# Designing a nanobody against a Helicobacter RusA endonuclease

The target is a RusA family crossover junction endodeoxyribonuclease from Helicobacter sp.

Target sequence: MQKATLKQDIKPTKKPIALSVHWIKKDRRKRDIDNILKPILDALNGIAYYDDSQVTELFVKRQQGAQECLEITIKQL

Starting nanobody, numbered sequentially rather than by an antibody scheme: QVQLVESGGGSVQAGGSLRLSCAASGNIYNYVLMGWFRQGPGKEREGVASIITRNGKTYYTDSVKGRFTISQDNAKNTIYLQMNSLKPEDTAMYFCAGLRIIGSSEYELVPKLYWGRGTQVTVSS

Modelled complex:
């Protein structure tokens, strides 16, 4: 039992948001993280915030590691 | 259980076409963003295309623009990747991915990224 259910009537916050995107890759090339960030920001519009200008803290971290992994976190400030 | 199941991979000659499918368990609108990644031989996994399920907005990496089209069929809870004008450098394992936002309040939103097992695409010259 289980997972939190996505609530349809939860309204986005008007408060500032911190967004973290952490991509662990085998190679340290930079360009890949830029290509995924815009879709993530746009997808969260209307869910986590009303406008992406509310993202006042943005942590983007690329690390070299043995296993490729993409982690995303959202925090209301 | 949350599952993303890819299909439609195969072998094709350069210039050919393939259409990949990714069937989502449950309602496709449970994913705020869905898309395709690929990993070629000896290369890192890279994003290919994505779609925001609520409004249909699409995104593409530069190397596939004009050749690949991502789409969704909400009745079938499926996204597709139509791949035209295929090149040998498109050879890769293609993975479906979906982002869900799980939470009980505006203070407790938890992004969760789900991956399919992948489907192989091989383009010969």
């Amino acid at each position: 039992m289980q997972k939190a259910t996505l609530k349809q009537d939860i309204k986005p916050t008007k408060k500032p948001i911190a967004l973290s995107v952490h991509w662990i890759k085998k190679d340290r090339r930079k360009r890949d993280i830029d290509n995924i960030l815009k879709p993530i920001l746009d997808a969260l519009n209307g869910i986590a915030y009303y406008d992406d200008s509310q993202v006042t803290e943005l942590f983007v971290k690329r690390q070299q590691g043995a296993q490729e992994c993409l982690e995303i976190t959202i925090k209301q400030l | 259980q949350v599952q993303l199941v890819e299909s439609g991979g195969g072998s094709v000659q350069a210039g050919g076409s393939l259409r990949l499918s990714c069937a989502a368990s449950g309602n496709i609108y449970n994913y705020v963003l869905m898309g395709w990644f690929r990993q070629g031989p000896g290369k890192e996994r890279e994003g290919v295309a994505s779609i925001i399920t609520r409004n249909g907005k699409t995104y593409y990496t530069d190397s596939v623009k004009g050749r690949f089209t991502i789409s969704q069929d909400n009745a079938k809870n499926t996204i597709y990747l139509q791949m035209n004008s295929l090149k040998p450098e498109d050879t890769a394992m293609y993975f479906c991915a979906g982002l869900r936002i799980i939470g009980s309040s505006e203070y407790e939103l938890v992004p969760k990224l789900y991956w399919g097992r992948g489907t192989q695409v091989t383009v010969s010259s």

All structures and outcomes here come from computational prediction, and none has been confirmed by experiment.

## CDR3 and CDR2 along the target's strand and helix

Problem: Binder P111, in CDR3, rests against target strand residues I72, T73 and I74. What does P111->A do?

Solution: The mutant is expected to be a far stronger binder and becomes the baseline. A111 forms a backbone-to-backbone hydrogen bond with target I72, and the nanobody shifts. Binder L99, E108 and K112 gain contact with target I40, T73 and E71, respectively, while framework E44 and R45 lose hydrogen bonds to target D27 and E68. Proline has no backbone amide hydrogen to donate, so replacing it probably lets CDR3 pair with the target strand.

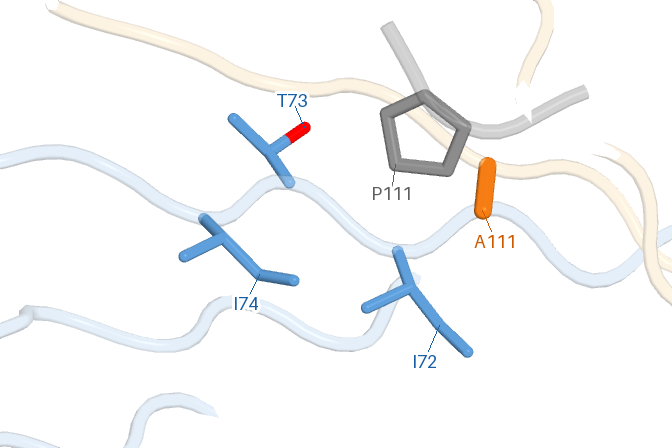
P111->A beside target I72, T73 and I74, with the old side chain gray, the new one orange and target residues blue. Dashes in these pictures mark polar contacts in a single prediction; a bond that most other predictions lack is treated as absent in the text.

Problem: Binder Y59, in CDR2, touches target helix residues P39 and D42 and hydrogen-bonds to D42, while A111 bonds to target I72. How does Y59->N + A111->T fare?

Solution: Predicted binding is about the same, so the baseline stays. N59 has no lasting contact, whereas T111 keeps the backbone pairing and adds a hydrogen bond to the target I72 backbone. The nanobody moves, exchanging contacts along the helix. Gains may offset losses, but the substitutions cannot be judged separately.

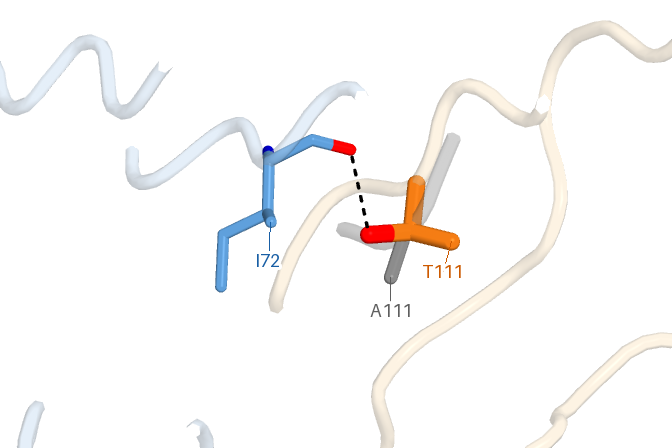
A111->T beside target I72.

Problem: In CDR3, I101 now lies against target L6 and I10, and A111 holds target I72 through its backbone. What follows from I101->W + A111->W?

Solution: This mutant is expected to bind much like the baseline and is not kept. W101 meets target Q8 and I10, and W111 covers target L44, I72 and I74 with its backbone bond intact. Binder L109 loses its packing against target I74, and binder K57 nears the similarly charged target K38, which may cancel any benefit.

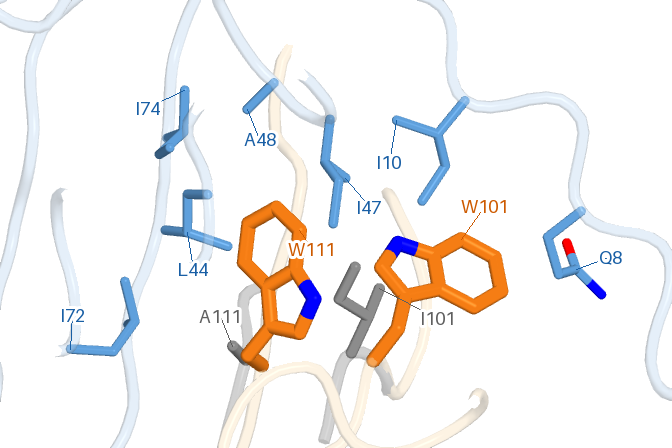
I101->W + A111->W among target Q8, I10, L44, I72 and I74.

Problem: Binder S104 hydrogen-bonds to target Q8 and touches I10, while Y107, also in CDR3, pairs its backbone with that of target Q76. Does S104->D + Y107->V matter?

Solution: No real change in binding is expected, and the baseline stands. D104 only grazes target I10, while V107 keeps the backbone bond and leans on target Q76. That bond apparently does not require tyrosine.

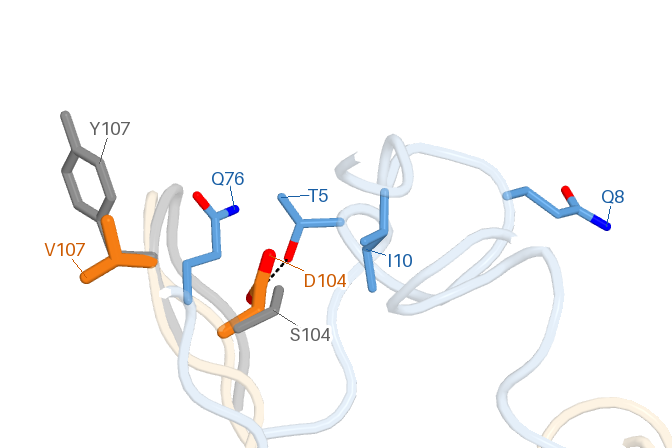
S104->D + Y107->V with target T5, Q8, I10 and Q76.

## The target helix and the loop beyond it

Problem: Binder R54, in CDR2, hydrogen-bonds to the backbone of target N45 and lies along I47. What happens with R54->Q?

Solution: An equally strong binder is expected, more or less, and arginine stays. Q54 loses the hydrogen bond and merely brushes target I47, suggesting that these contacts contribute little.

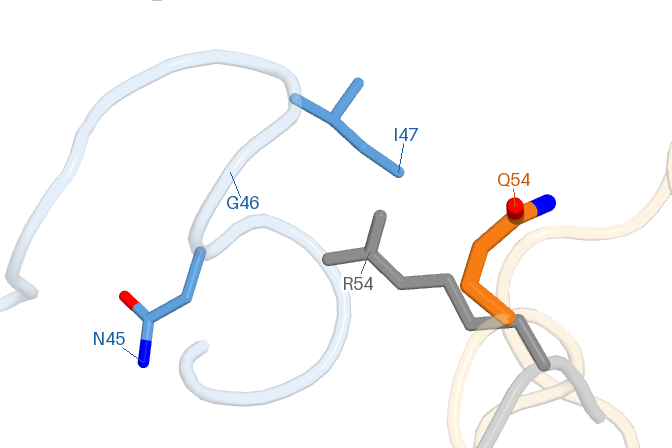
R54->Q near target N45, G46 and I47.

Problem: Binder I101 contacts target L6 and I10. What does an aromatic ring do here, in I101->F?

Solution: Expected binding holds about level, so the substitution is not adopted. F101 keeps those partners and also reaches target L44 and I47, while binder K112 parts from target E71. The wider hydrophobic contact brings no evident gain, perhaps because isoleucine already covers enough.

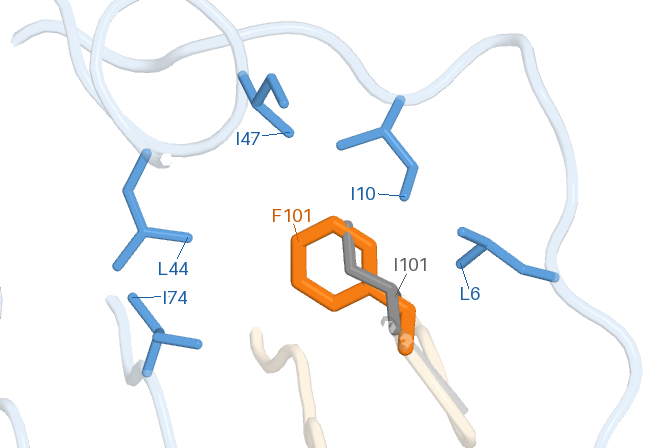
I101->F among target L6, I10, L44, I47 and I74.

Problem: Binder Y59 sits against target P39 and D42, hydrogen-bonding to the aspartate. How does a positive charge, Y59->R, compare?

Solution: The mutant is expected to be a comparable binder, and the baseline is unchanged. R59 still touches target P39 and makes a salt bridge with D42, while binder V32 loses contact with target A43. One polar interaction plausibly stands in for the other.

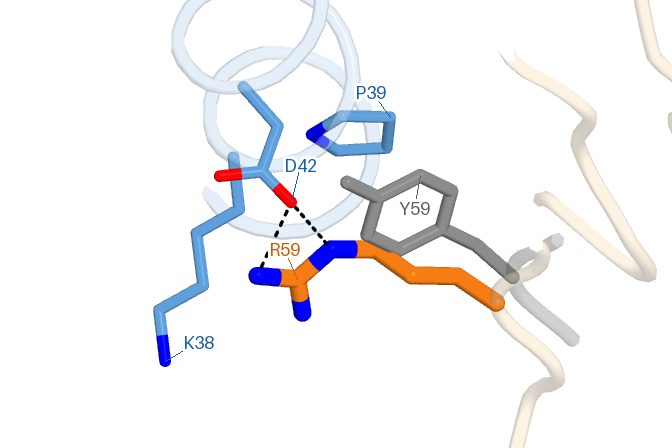
Y59->R facing target K38, P39 and D42.

## The surface spanning helix and strand

Problem: Binder L99, in CDR3, reaches I40 on the target helix. What is the effect of L99->V?

Solution: A weaker binder is expected, so leucine stays. V99 makes no consistent contact with the target, and framework W115 loses its contact with target E68. Valine is hydrophobic too, but probably too short to span the gap.

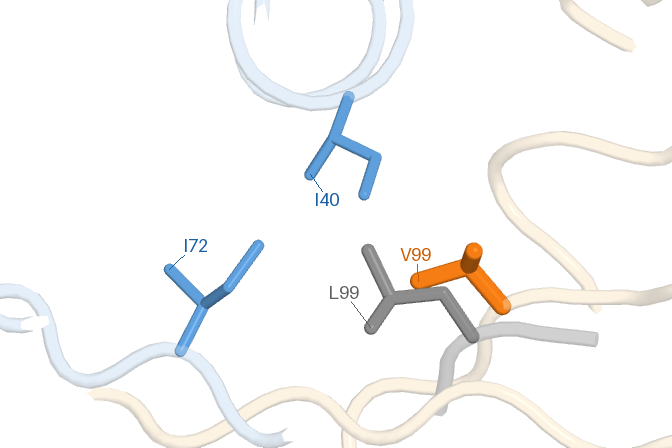
L99->V with target I40 and I72.

Problem: Binder V110, in CDR3, only skims target I72 and T73. What comes of making it polar with V110->S?

Solution: Binding is predicted to be essentially unchanged, and the baseline remains. S110 skims the same residues, so this side chain probably carries little of the interface.

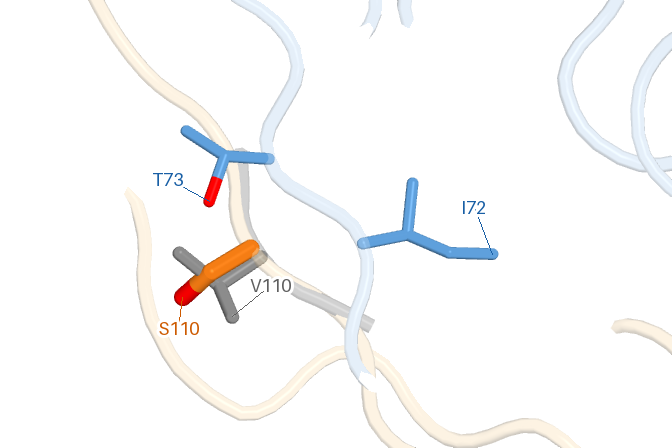
V110->S beside target I72 and T73.

Problem: The ring of binder Y59 meets target P39 and D42, and the residue hydrogen-bonds to D42. What about a larger ring, Y59->W?

Solution: Neither a stronger nor a weaker binder is expected, and tyrosine is retained. W59 lies against target N35 and P39 without the D42 bond, and binder V32 loses target A43. Packing by the larger ring may compensate for the missing bond.

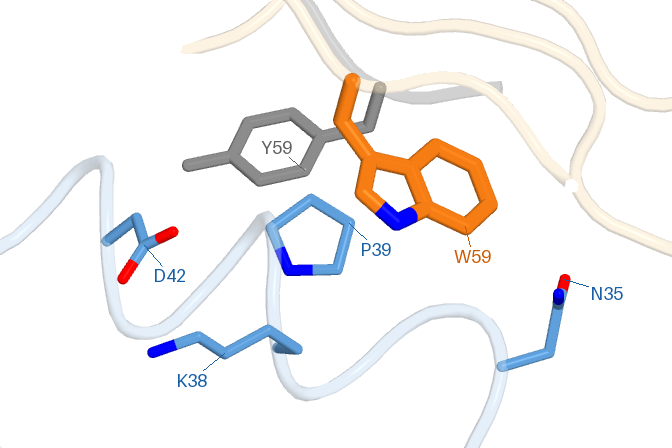
Y59->W with target N35, K38, P39 and D42.

Problem: Binder V32, in CDR1, touches target A43 and I47, while L109, in CDR3, contacts target I74 and shares a backbone hydrogen bond with it. Where does V32->I + L109->M lead?

Solution: This mutant is expected to be a stronger binder, and both substitutions enter the baseline. The old contacts persist, while I32 adds target L44 and M109 extends to target I10, I47 and A48. Slightly longer or larger side chains likely fill this hydrophobic patch more completely, though neither substitution can be credited alone.

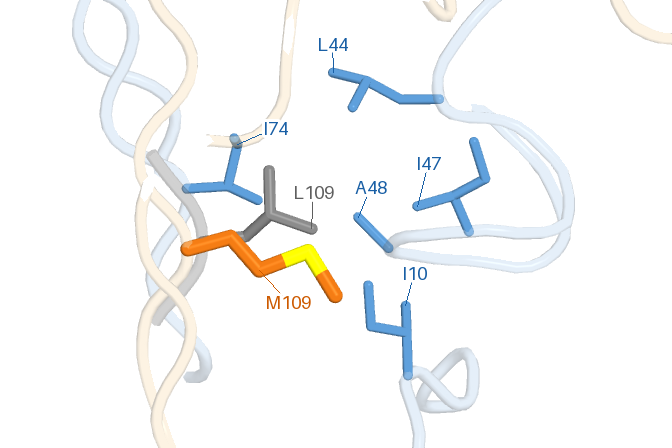
L109->M among target I10, L44, I47, A48 and I74.

Problem: Binder L113, in CDR3, rests on target L70, and their backbones are hydrogen-bonded. How does L113->H turn out?

Solution: It is expected to bind about as well as the new baseline and is not carried forward. H113 preserves both interactions and also touches target I40. Framework Q39 meets target R29, and framework R45 gains a backbone bond with target K30 but approaches the positive target R31. Binder L99 loses the contact it has with target I72 in this baseline. These changes may balance out.

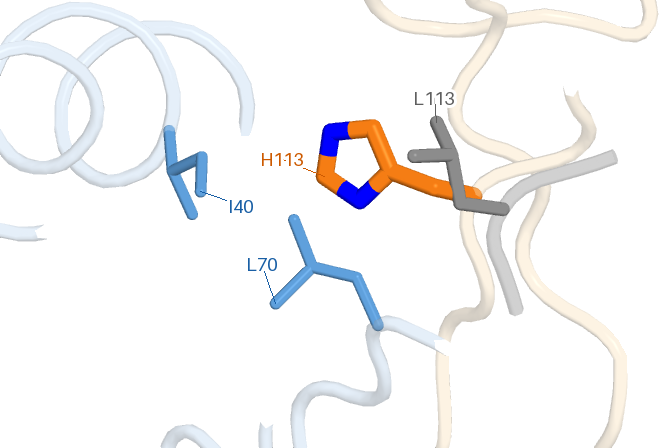
L113->H with target I40 and L70.

Problem: Binder A111 engages target I72 through a backbone hydrogen bond. What does a bigger side chain do in A111->L?

Solution: Predicted strength stays about where it is, and alanine remains. L111 keeps the bond and adds packing against target L44, I72 and I74. Together with the threonine and tryptophan mutants, this suggests that an available backbone amide matters more here than side-chain size.

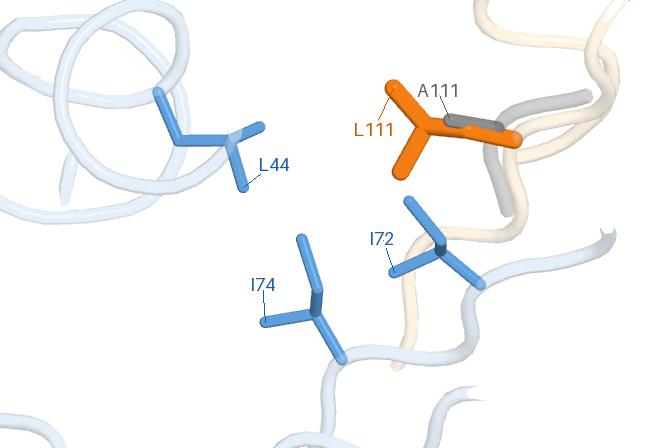
A111->L beside target L44, I72 and I74.

## CDR2 and CDR3 side chains facing the target

Problem: Binder Y59 still lies on target P39 and D42 and hydrogen-bonds to D42. What does Y59->A do?

Solution: The result is expected to be a weaker binder, so tyrosine stays. A59 has no stable partner, and binder L99 loses target I72. Lost helix contact is a plausible cause, since arginine and tryptophan both retain some. Yet asparagine also loses it without a penalty, alongside A111->T and on the earlier baseline, so contacts explain the outcome only partly.

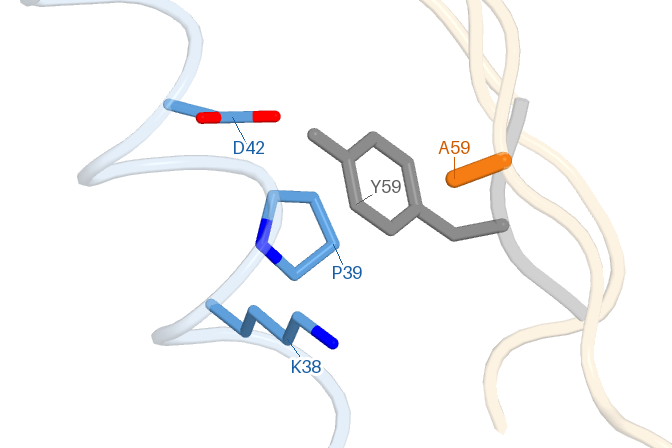
Y59->A facing target K38, P39 and D42.

Problem: In this baseline, binder S104 makes only a glancing contact with target I10. Does S104->T change anything?

Solution: Much the same binding is expected, and serine is kept. T104 does not settle against the target, which suggests a peripheral position, as the aspartate mutant also does.

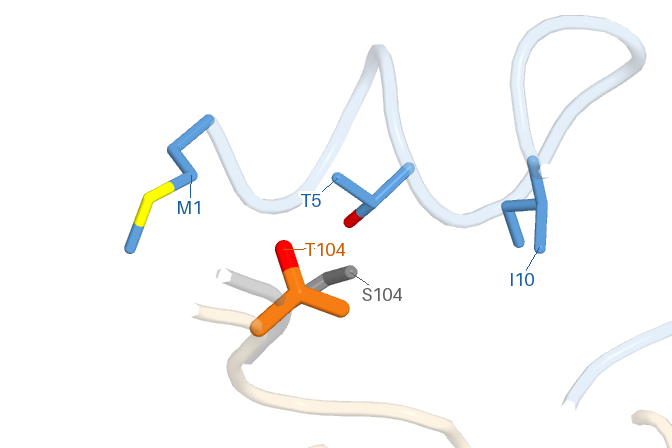
S104->T with target M1, T5 and I10.

Problem: Binder L99 bridges target I40 in the helix and I72 in the strand. How does L99->M compare?

Solution: The mutant is expected to be a similar binder, and the baseline holds. M99 touches the same residues. Methionine, like leucine, seems to have the reach that valine lacks.

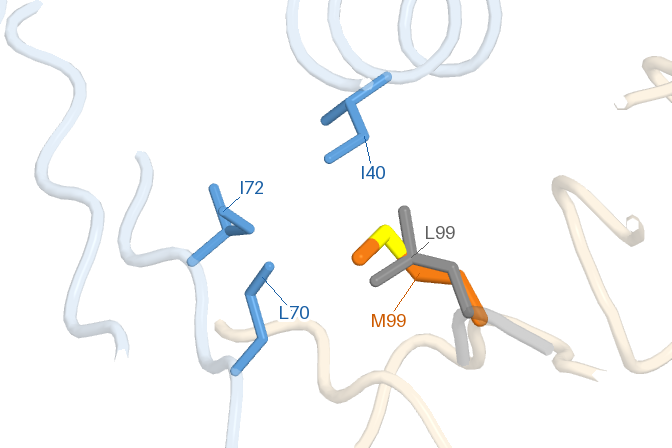
L99->M among target I40, L70 and I72.

## The whole interface

The best design carries V32->I + L109->M + P111->A and is expected to be a far stronger binder than the starting nanobody, although confidence in its modelled interface is only moderate.

Final sequence: QVQLVESGGGSVQAGGSLRLSCAASGNIYNYILMGWFRQGPGKEREGVASIITRNGKTYYTDSVKGRFTISQDNAKNTIYLQMNSLKPEDTAMYFCAGLRIIGSSEYEMVAKLYWGRGTQVTVSS

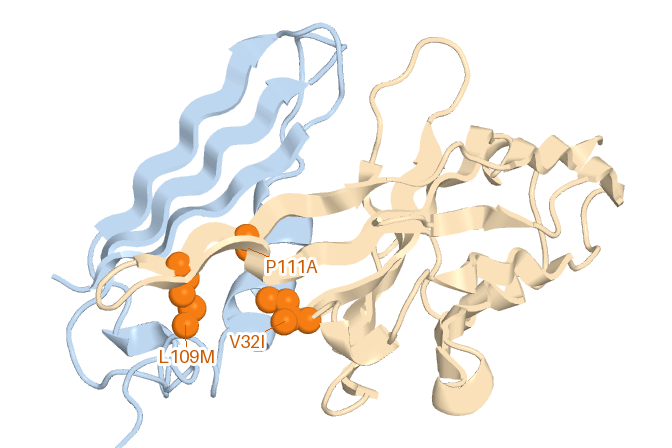
The final complex, with the target pale blue, the binder pale orange and side chains that differ from the start as orange spheres.

Above all, the predictions favor a CDR3 whose backbone pairs with the target strand: binder positions 107, 109, 111 and 113 bond to target Q76, I74, I72 and L70, respectively. Alanine suffices at 111. They also favor hydrophobic side chains with enough reach: leucine or methionine at binder 99 for target I40 and I72, and binder I32 together with M109 for the patch around target L44, I47 and A48. At binder 59, tyrosine, arginine and tryptophan all reach target P39 and serve about equally.

The choices to avoid are proline at binder 111, valine at 99 and alanine at 59. Extra bulk at 101 or 111 adds contacts without improving predicted binding, and the substitutions tried at 54, 104, 107, 110 and 113 leave it about the same.